# Side chains and backbone pairing in a minibinder for a yippee-like protein

The target is a yippee-like protein from flowering plants (Mesangiospermae), possibly a single domain of it. The site combines β-strands, neighbouring loops and a few helical residues, offering exposed backbone as well as aromatic, aliphatic and charged side chains.

Target sequence: MGRLFLINLEGDFYSCKHCRTHFALEDDVISRSFICRHGMAHLFDKVVNVTFGEKEERMMLSGLKTVVDIFCVACGSILGWRYEVVHEQNQKYKEGKFILEMFKVLGPADNLFLAVQEALAAGSDADD

Starting binder, 90 residues: QPPEEIEIEKGEITTAEQAEQVLELLEELLAEMVSPGYESQSRAHDIEMAEQMIKFLEGAQANPNSTAEQKPRIAELKAKYEALLAELLQ

The two are predicted to dock like this:
């Protein structure tokens, strides 16, 4: 863990399902049409508050890729990966970009709902 | 363990083998979504997933790489995702 420095995102964001750490903005989604073993994934231009695993070559359904896994910097949950090397020319747009698996994160609607619930609870506690 | 990633709208499925692997994945995802123990993230997420799967299966029906054996499976799977979507939209 060491020194922990978290970036807070403003707007419609994706966050950790377990610890609420912010990862990415809705505005940075490149594609929503990825399928992974456990459901949909989104490709993002930019992701924050993650750590990186070792480079690994993986033969994906889409072909050979070199990726690094990405993990929540706060709780260590595995979230997806960053593409390091993509060999197929029609897939080069993926290089340097991030996959977040949707079942591992809270989306903007989830975060809005939770924020409303928390505001209601805080108002109740402050009621004198 | 086979890799789990493919983008379904940008022409990444180019072989009958890839199409078969995607169909198996979609069959597994559907089975999970309709199982009694399924823990949905949100209704909106499930609707989006069902809509994307239907869109893909419509394209797969027209895809020249889909085999004659795969086409009836594609139609059946699409009908099942359509039923799921209809239930989610009630």
């Amino acid at each position: 863990m060491g020194r922990l420095f978290l970036i807070n995102l403003e707007g419609d964001f994706y966050s950790c399902k377990h610890c609420r750490t912010h990862f990415a903005l809705e505005d940075d989604v490149i594609s929503r049409s990825f399928i992974c073993r456990h459901g949909m994934a989104h490709l993002f231009d930019k992701v924050v508050n993650v750590t990186f695993g070792e480079k690994e070559e993986r033969m994906m359904l889409s072909g050979l890729k070199t990726v690094v896994d990405i993990f929540c910097v706060a709780c260590g949950s595995i979230l997806g990966w960053r593409y390091e090397v993509v060999h197929e020319q029609n897939q080069k747009y993926k290089e340097g970009k991030f996959i977040l698996e949707m079942f591992k994160v809270l989306g903007p609607a989830d975060n809005l709902f939770l924020a409303v619930q928390e505001a209601l609870a805080a108002g109740s506690d402050a009621d004198d | 363990q086979p890799p789990e990633e493919i983008e379904i709208e940008k022409g990444e499925i180019t072989t009958a083998e890839q199409a078969e692997q995607v169909l198996e994945l979609l069959e597994e995802l559907l089975a999970e979504m309709v199982s009694p123990g399924y823990e949905s993230q949100s209704r909106a997420h499930d609707i989006e997933m069902a809509e994307q799967m239907i869109k893909f299966l419509e394209g797969a029906q027209a895809n020249p790489n889909s085999t004659a054996e795969q086409k009836p499976r594609i139609a059946e799977l699409k009908a099942k995702y359509e039923a799921l979507l209809a239930e989610l939209l009630q």

All structures and binding effects described here are inferred by computation rather than measured.

The binder starts with its extended N-terminal segment lying along the target, Ile6 and Ile8 pairing backbone to backbone with target Ile35 and Ser33. Binder Glu5 and Glu12 form salt bridges with target Lys94, while two binder helices cover target Leu61, Ile35 and Met40. All mutations are in the binder, and target residues are marked as such.

## Design 1: glutamate 7 to methionine, glutamate 12 to leucine, glutamine 18 to tryptophan

Where these mutations are made, predicted affinity falls far below that of the start. All three original residues donate or accept hydrogen bonds, with target Ser31, Tyr93 and Leu61 respectively, and leucine cannot keep Glu12's salt bridge. Those losses may matter, but no reliable complex emerges to show which.

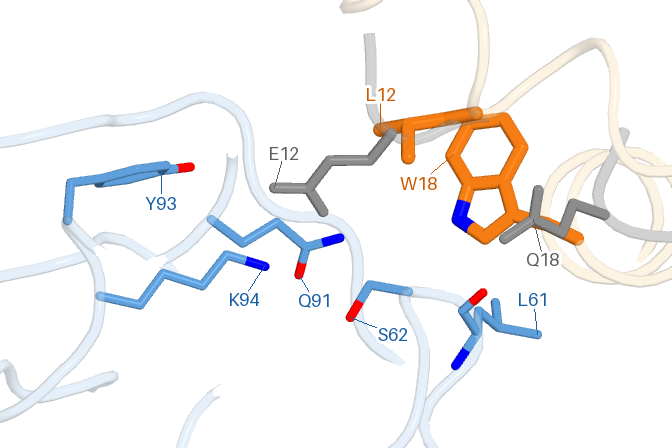
Glutamate 12 to leucine and glutamine 18 to tryptophan, overlaid on the earlier pose near target Leu61, Tyr93 and Lys94, with old side chains gray, new ones orange and target residues blue. Each close-up shows one of several predicted models, with close polar atoms joined by dashes; only those that persist from model to model count as bonds in the text.

## Design 2: isoleucine 6 to glutamate, glutamate 12 to asparagine, glutamine 41 to arginine

In this variant, interaction is predicted to be strongly disfavoured relative to the start, and the binder's placement is uncertain. Ile6's hydrophobic contact with target Leu61 is traded for a charge, Glu12 loses its charge, and arginine replaces a glutamine resting against target Phe103. Any of these could contribute.

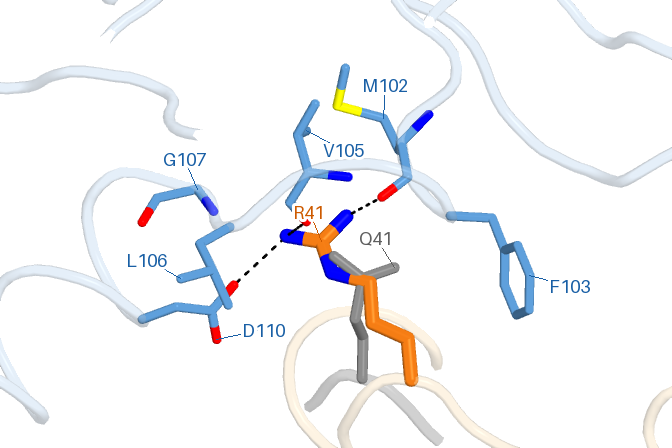
Glutamine 41 to arginine, near target Phe103, Val105 and Asp110.

## Design 3: glutamate 7 to methionine, glutamine 18 to methionine, serine 42 to glycine

The prediction for this combination is enhanced binding, making it the best design so far. Met7 gives up glutamate's hydrogen bond to target Ser31 and settles among target Phe34, Cys36, Ala41, Trp81 and Ile99. Met18 only grazes target Leu61, and Gly42 loses serine's faint contact with target Asp110.

The extended segment also slides by two residues, so Ile8 now pairs with target Ile35 and Lys10 with target Ser33. Burying methionine in this new register plausibly helps, although the three mutations cannot be separated.

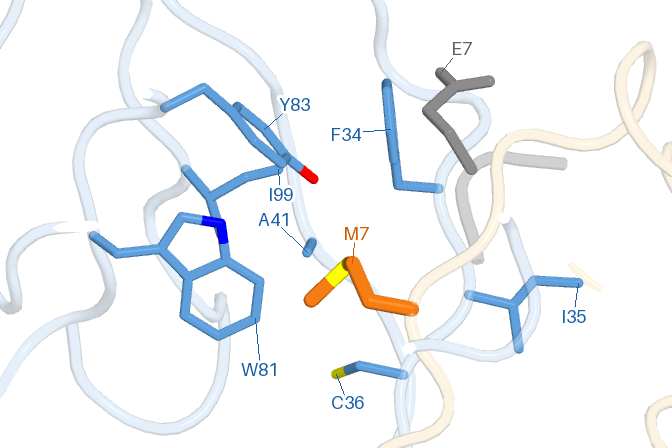
Glutamate 7 to methionine among target Phe34, Cys36, Trp81 and Ile99, with the old binder overlaid on the new pose.

## Design 4: methionine 7 to glutamate, glutamate 9 to proline, leucine 29 to alanine

With these mutations present, the binder's hold is expected to loosen greatly compared with design 3, and no dependable pose is found. Glutamate puts a charge at Met7's packed position, proline restricts the backbone where Glu9 meets target Ser33 and Phe34, and alanine lacks Leu29's reach toward target His38 and Gly39. The cost cannot be assigned to one change.

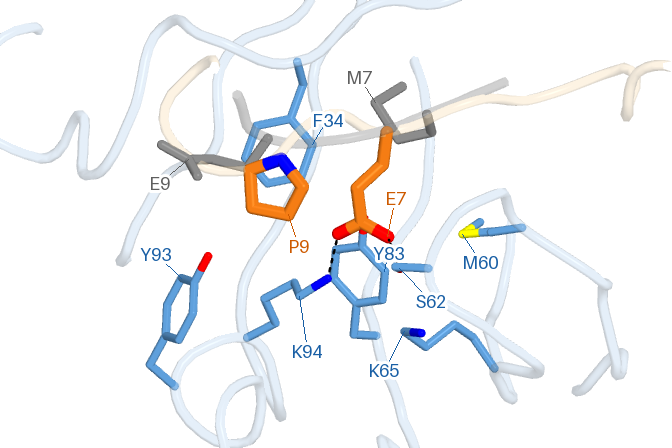
Methionine 7 to glutamate and glutamate 9 to proline, near target Phe34, Tyr83 and Lys94.

## Design 5: leucine 29 to valine

Leucine 29 to valine alone leaves a much weaker predicted binder. Leucine lies against target His38 and Gly39, whereas the shorter valine finds no lasting partner. Binder Glu4 also loses its backbone pairing with target Met59. Lost reach, or valine's poorer fit to a helix, may explain the cost in this background.

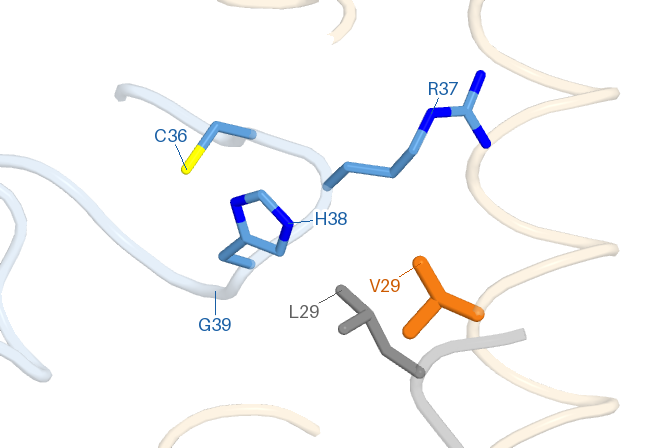
Leucine 29 to valine, beside target Arg37, His38 and Gly39.

## Design 6: isoleucine 6 to tryptophan

What isoleucine 6 to tryptophan does is sharply reduce predicted binding. Isoleucine touches target Arg37, and tryptophan keeps that contact while adding target Cys36 and Leu61. The contacts do not explain the loss, a reminder that touching more of the target need not help.

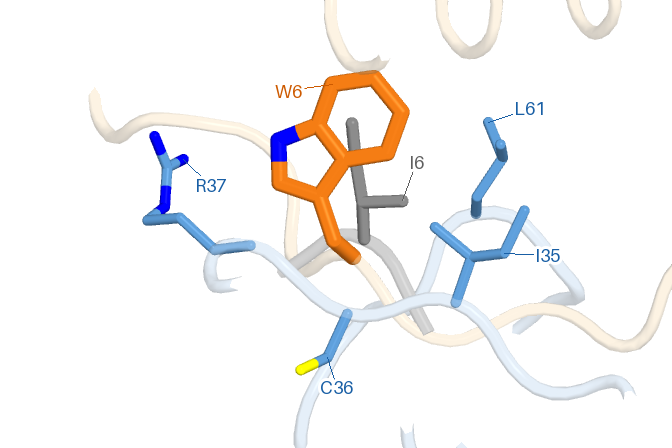
Isoleucine 6 to tryptophan, near target Cys36, Arg37 and Leu61.

## Design 7: glutamate 5 to tyrosine, glutamate 9 to asparagine, phenylalanine 56 to asparagine

Where these changes are made, computed affinity drops steeply. Tyr5 lies against target Arg58 and Met60 but lacks Glu5's backbone bonds to target Met59 and Leu61, and binder Pro3 and Glu4 lose contacts too. Asn9 gains hydrogen bonds to target Ser31 and Tyr93, while Asn56 still touches target Ile35. A loosened N-terminus is one plausible cause.

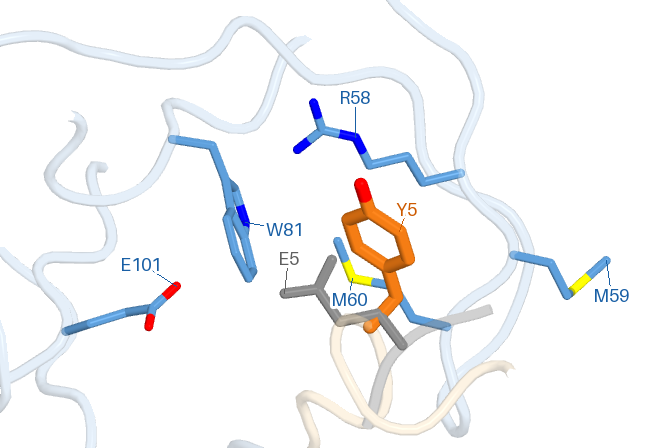
Glutamate 5 to tyrosine, near target Arg58, Met59 and Met60.

## Design 8: glutamate 5 to aspartate, isoleucine 8 to histidine, lysine 10 to alanine

Under this variant, modelled interaction is heavily disfavoured. The segment slides again: Ala10 takes over Ile8's pairing with target Ile35, His8 moves to target Arg37, and Asp5 has no stable contact. The new register appears to sacrifice the pairing along target Met59 and Leu61.

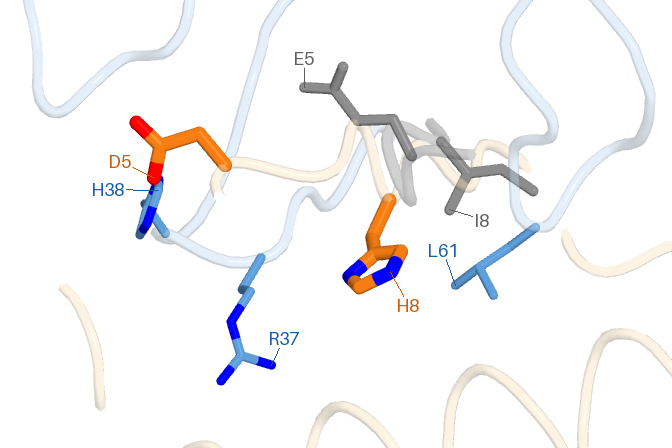
Isoleucine 8 to histidine and glutamate 5 to aspartate, with target Arg37, His38 and Leu61 and the old binder overlaid on the new pose.

## Design 9: histidine 45 to isoleucine

For histidine 45 to isoleucine, the prediction is reduced binding. This residue in the second helix exchanges contact with target Met40 for target Met102. A β-branched side chain may suit the spot less well than a flat ring, though the contacts offer no firm explanation.

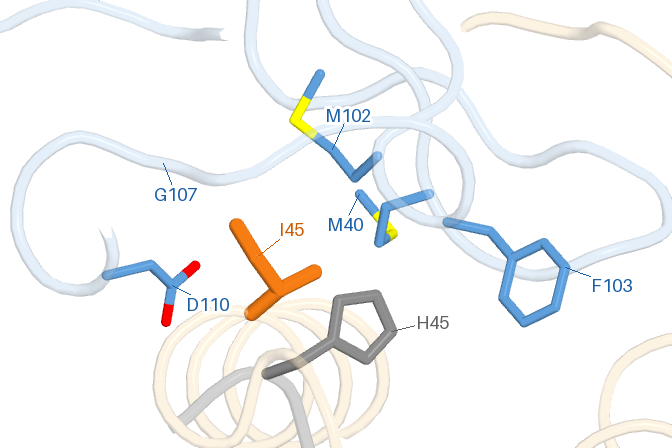
Histidine 45 to isoleucine, near target Met40, Met102 and Phe103.

## Design 10: glutamate 12 to aspartate

With glutamate 12 changed to aspartate, the binder's predicted hold loosens markedly. Aspartate keeps both the contact with target Gln91 and the salt bridge to target Lys94, yet binder Pro3 and Glu4 lose contacts along target Met59 to Leu61. Maintaining the bridge with a shorter side chain may pull the segment out of position.

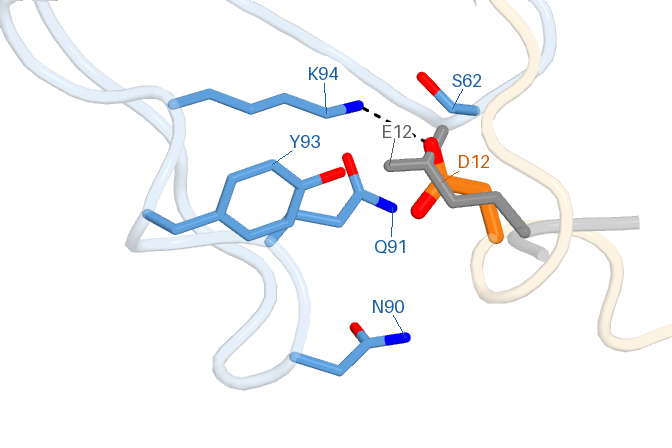
Glutamate 12 to aspartate, near target Ser62, Gln91 and Lys94.

## Design 11: glutamine 52 to valine

Glutamine 52 to valine yields a stronger predicted binder, replacing design 3 as the best design so far. Glutamine rests on target Met40, whereas valine only brushes it and the target stretch from Arg32 to Ile35. Meanwhile, binder Ile8, Val22 and Leu25 all gain packing against target Ile35. The smaller side chain may let the binder close around that hydrophobic residue.

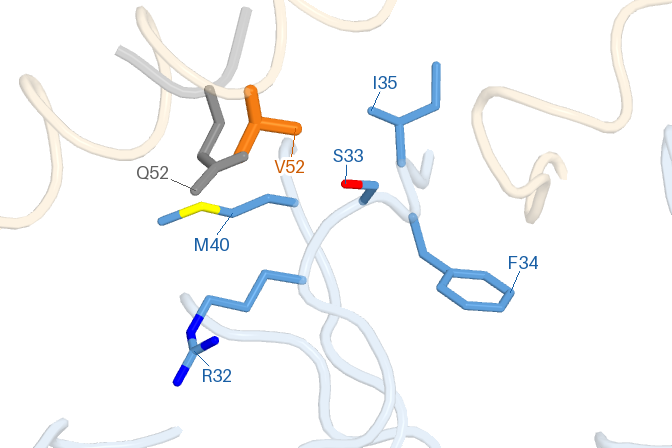
Glutamine 52 to valine, near target Ser33, Ile35 and Met40.

## Design 12: proline 3 to isoleucine, glutamate 5 to tryptophan, glutamate 48 to asparagine

What these mutations do is cut predicted binding far below that of design 11, leaving no trustworthy pose. Beforehand, Pro3 and Glu5 lie against target Met60, and Glu48 touches target Met40 and hydrogen-bonds to target His42. Extra N-terminal bulk or shorter reach at position 48 could be responsible.

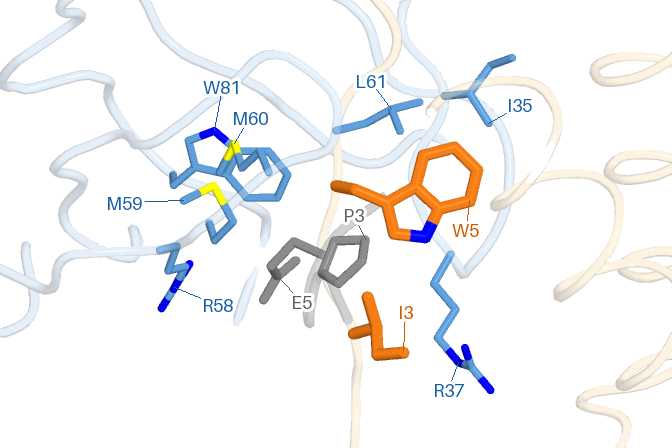
Glutamate 5 to tryptophan and proline 3 to isoleucine, near target Arg58, Met60 and Leu61.

## Design 13: methionine 7 to glutamate, methionine 18 to glutamine, phenylalanine 56 to histidine

Where these mutations are made in design 11, predicted affinity climbs, giving a new best design so far. Like methionine, Glu7 contacts target Phe34, Met60 and Trp81, but its carboxylate adds hydrogen bonds to target Ser62 and Tyr83 and a salt bridge to target Lys94. It now fills the role Glu5 has in the starting binder.

Gln18 regains its hydrogen bond to the backbone of target Leu61. His56 retains phenylalanine's contact with target Ile35 and adds a hydrogen bond to the backbone of target Ser33. Each combines packing with polar bonding, so the benefit may be shared. Glu7 also appears in design 4, suggesting that the loss there depends on its companions or background.

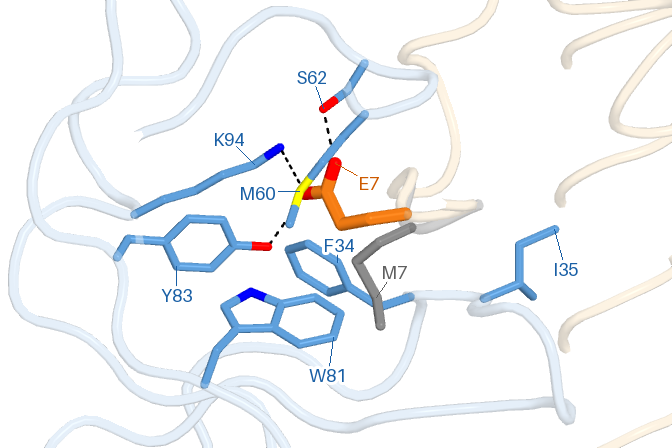
Methionine 7 to glutamate, among target Phe34, Ser62, Trp81, Tyr83 and Lys94.

## Design 14: isoleucine 8 to valine

Under the isoleucine 8 to valine variant, predicted interaction is essentially unaffected, and design 13 is kept. Valine preserves the backbone bond to target Ile35 and the packing against target Ile35 and Leu61, so isoleucine's extra carbon seems dispensable.

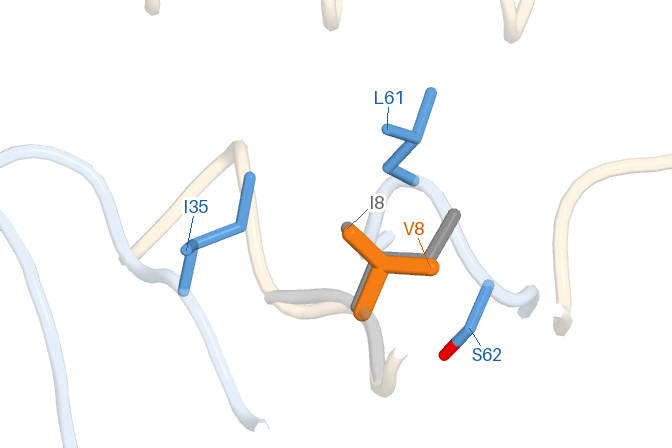
Isoleucine 8 to valine, beside target Ile35, Leu61 and Ser62.

## Design 15: glutamate 4 to methionine, glutamate 7 to isoleucine, leucine 29 to threonine

The predicted call here is weaker binding. Met4 lies along target Met59 to Leu61 but loses Glu4's hydrogen bonds. Ile7 retains hydrophobic contacts while giving up the polar links to target Ser62, Tyr83 and Lys94. Thr29 loses what is by now a marginal leucine contact, so the missing polar bonds seem the likelier cause.

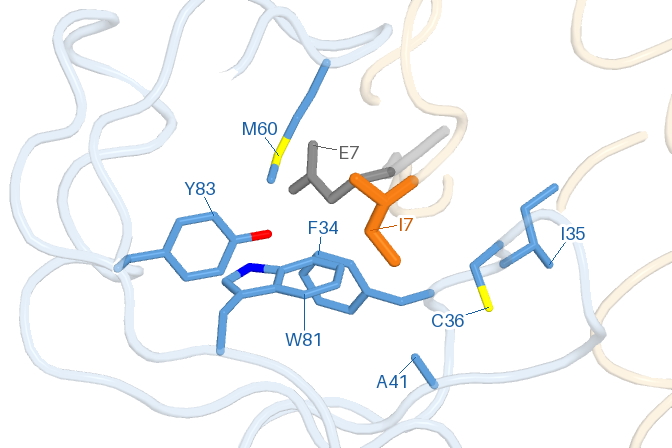
Glutamate 7 to isoleucine, among target Phe34, Met60, Trp81 and Tyr83.

## Design 16: isoleucine 8 to serine, lysine 10 to serine, leucine 29 to threonine

With these mutations present, the binder's hold is expected to stay about level with design 13, which remains the best design so far. Both serines shed side-chain packing but keep the backbone bonds to target Ile35 and Ser33, suggesting that the main chain matters most here. Thr29 again has no lasting contact. The contrast with design 5 may arise because Leu29 has already drawn away from the target.

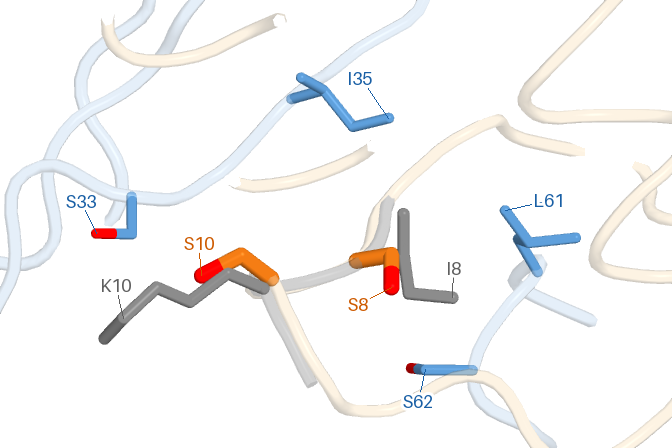
Isoleucine 8 to serine and lysine 10 to serine, near target Ser33, Ile35 and Leu61.

## Design 17: glutamate 12 to tyrosine, glutamine 18 to phenylalanine, glutamine 21 to tyrosine

These aromatic replacements leave a far weaker predicted binder that cannot be placed with confidence. They remove the charge facing target Lys94 and put rings where two glutamines meet target Leu61. Lost polar bonds and crowding are both possible causes.

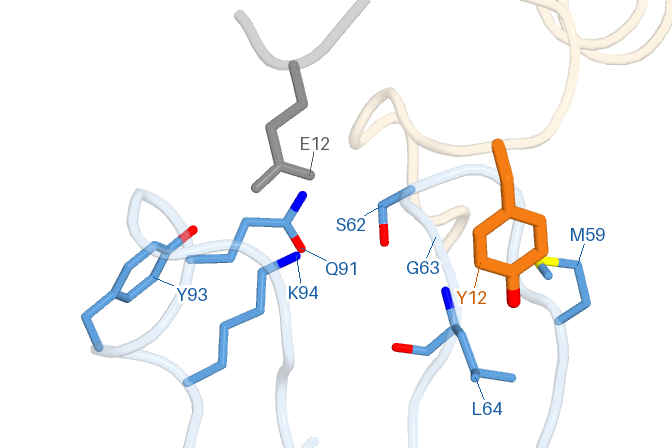
Glutamate 12 to tyrosine, overlaid on the earlier pose near target Gln91, Tyr93 and Lys94.

## The best design overall

Design 13 ranks highest, with a confidently modelled interface and far better predicted binding than the start. Positions 7 and 18 have returned to their starting residues, so the net mutations are serine 42 to glycine, glutamine 52 to valine and phenylalanine 56 to histidine.

Final sequence: QPPEEIEIEKGEITTAEQAEQVLELLEELLAEMVSPGYESQGRAHDIEMAEVMIKHLEGAQANPNSTAEQKPRIAELKAKYEALLAELLQ

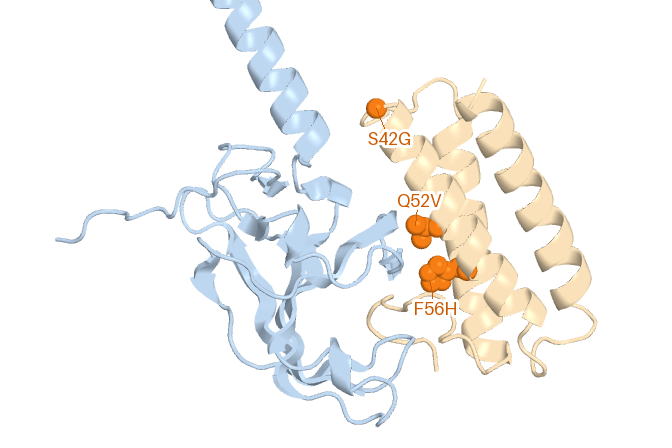
The whole final complex, with the target pale blue, the binder pale orange and side chains that differ from the start as orange spheres.

## What this target wants from a binder

The predictions favour an extended segment held by its backbone, with binder positions 4 and 5 pairing along target Met59 and Leu61, position 8 with target Ile35 and position 10 with target Ser33. Positions 8 and 10 tolerate smaller side chains when that register survives.

Glutamate appears to suit position 7, packing against the target's aromatic residues while reaching target Ser62, Tyr83 and Lys94. Position 12 also favours glutamate, and even aspartate is a poor substitute. On the helices, the preferred combination has glutamine at 18 beside target Leu61, histidine at 45 against target Met40, compact valine at 52, and histidine at 56 beside target Ser33 and Ile35.

The predictions argue against tryptophan at 6, isoleucine at 45, and shortening Leu29 while it rests against the target. Designs with large aromatics at 5, 12, 18 or 21, or proline at 9, also fare poorly, although those mutations appear only alongside others.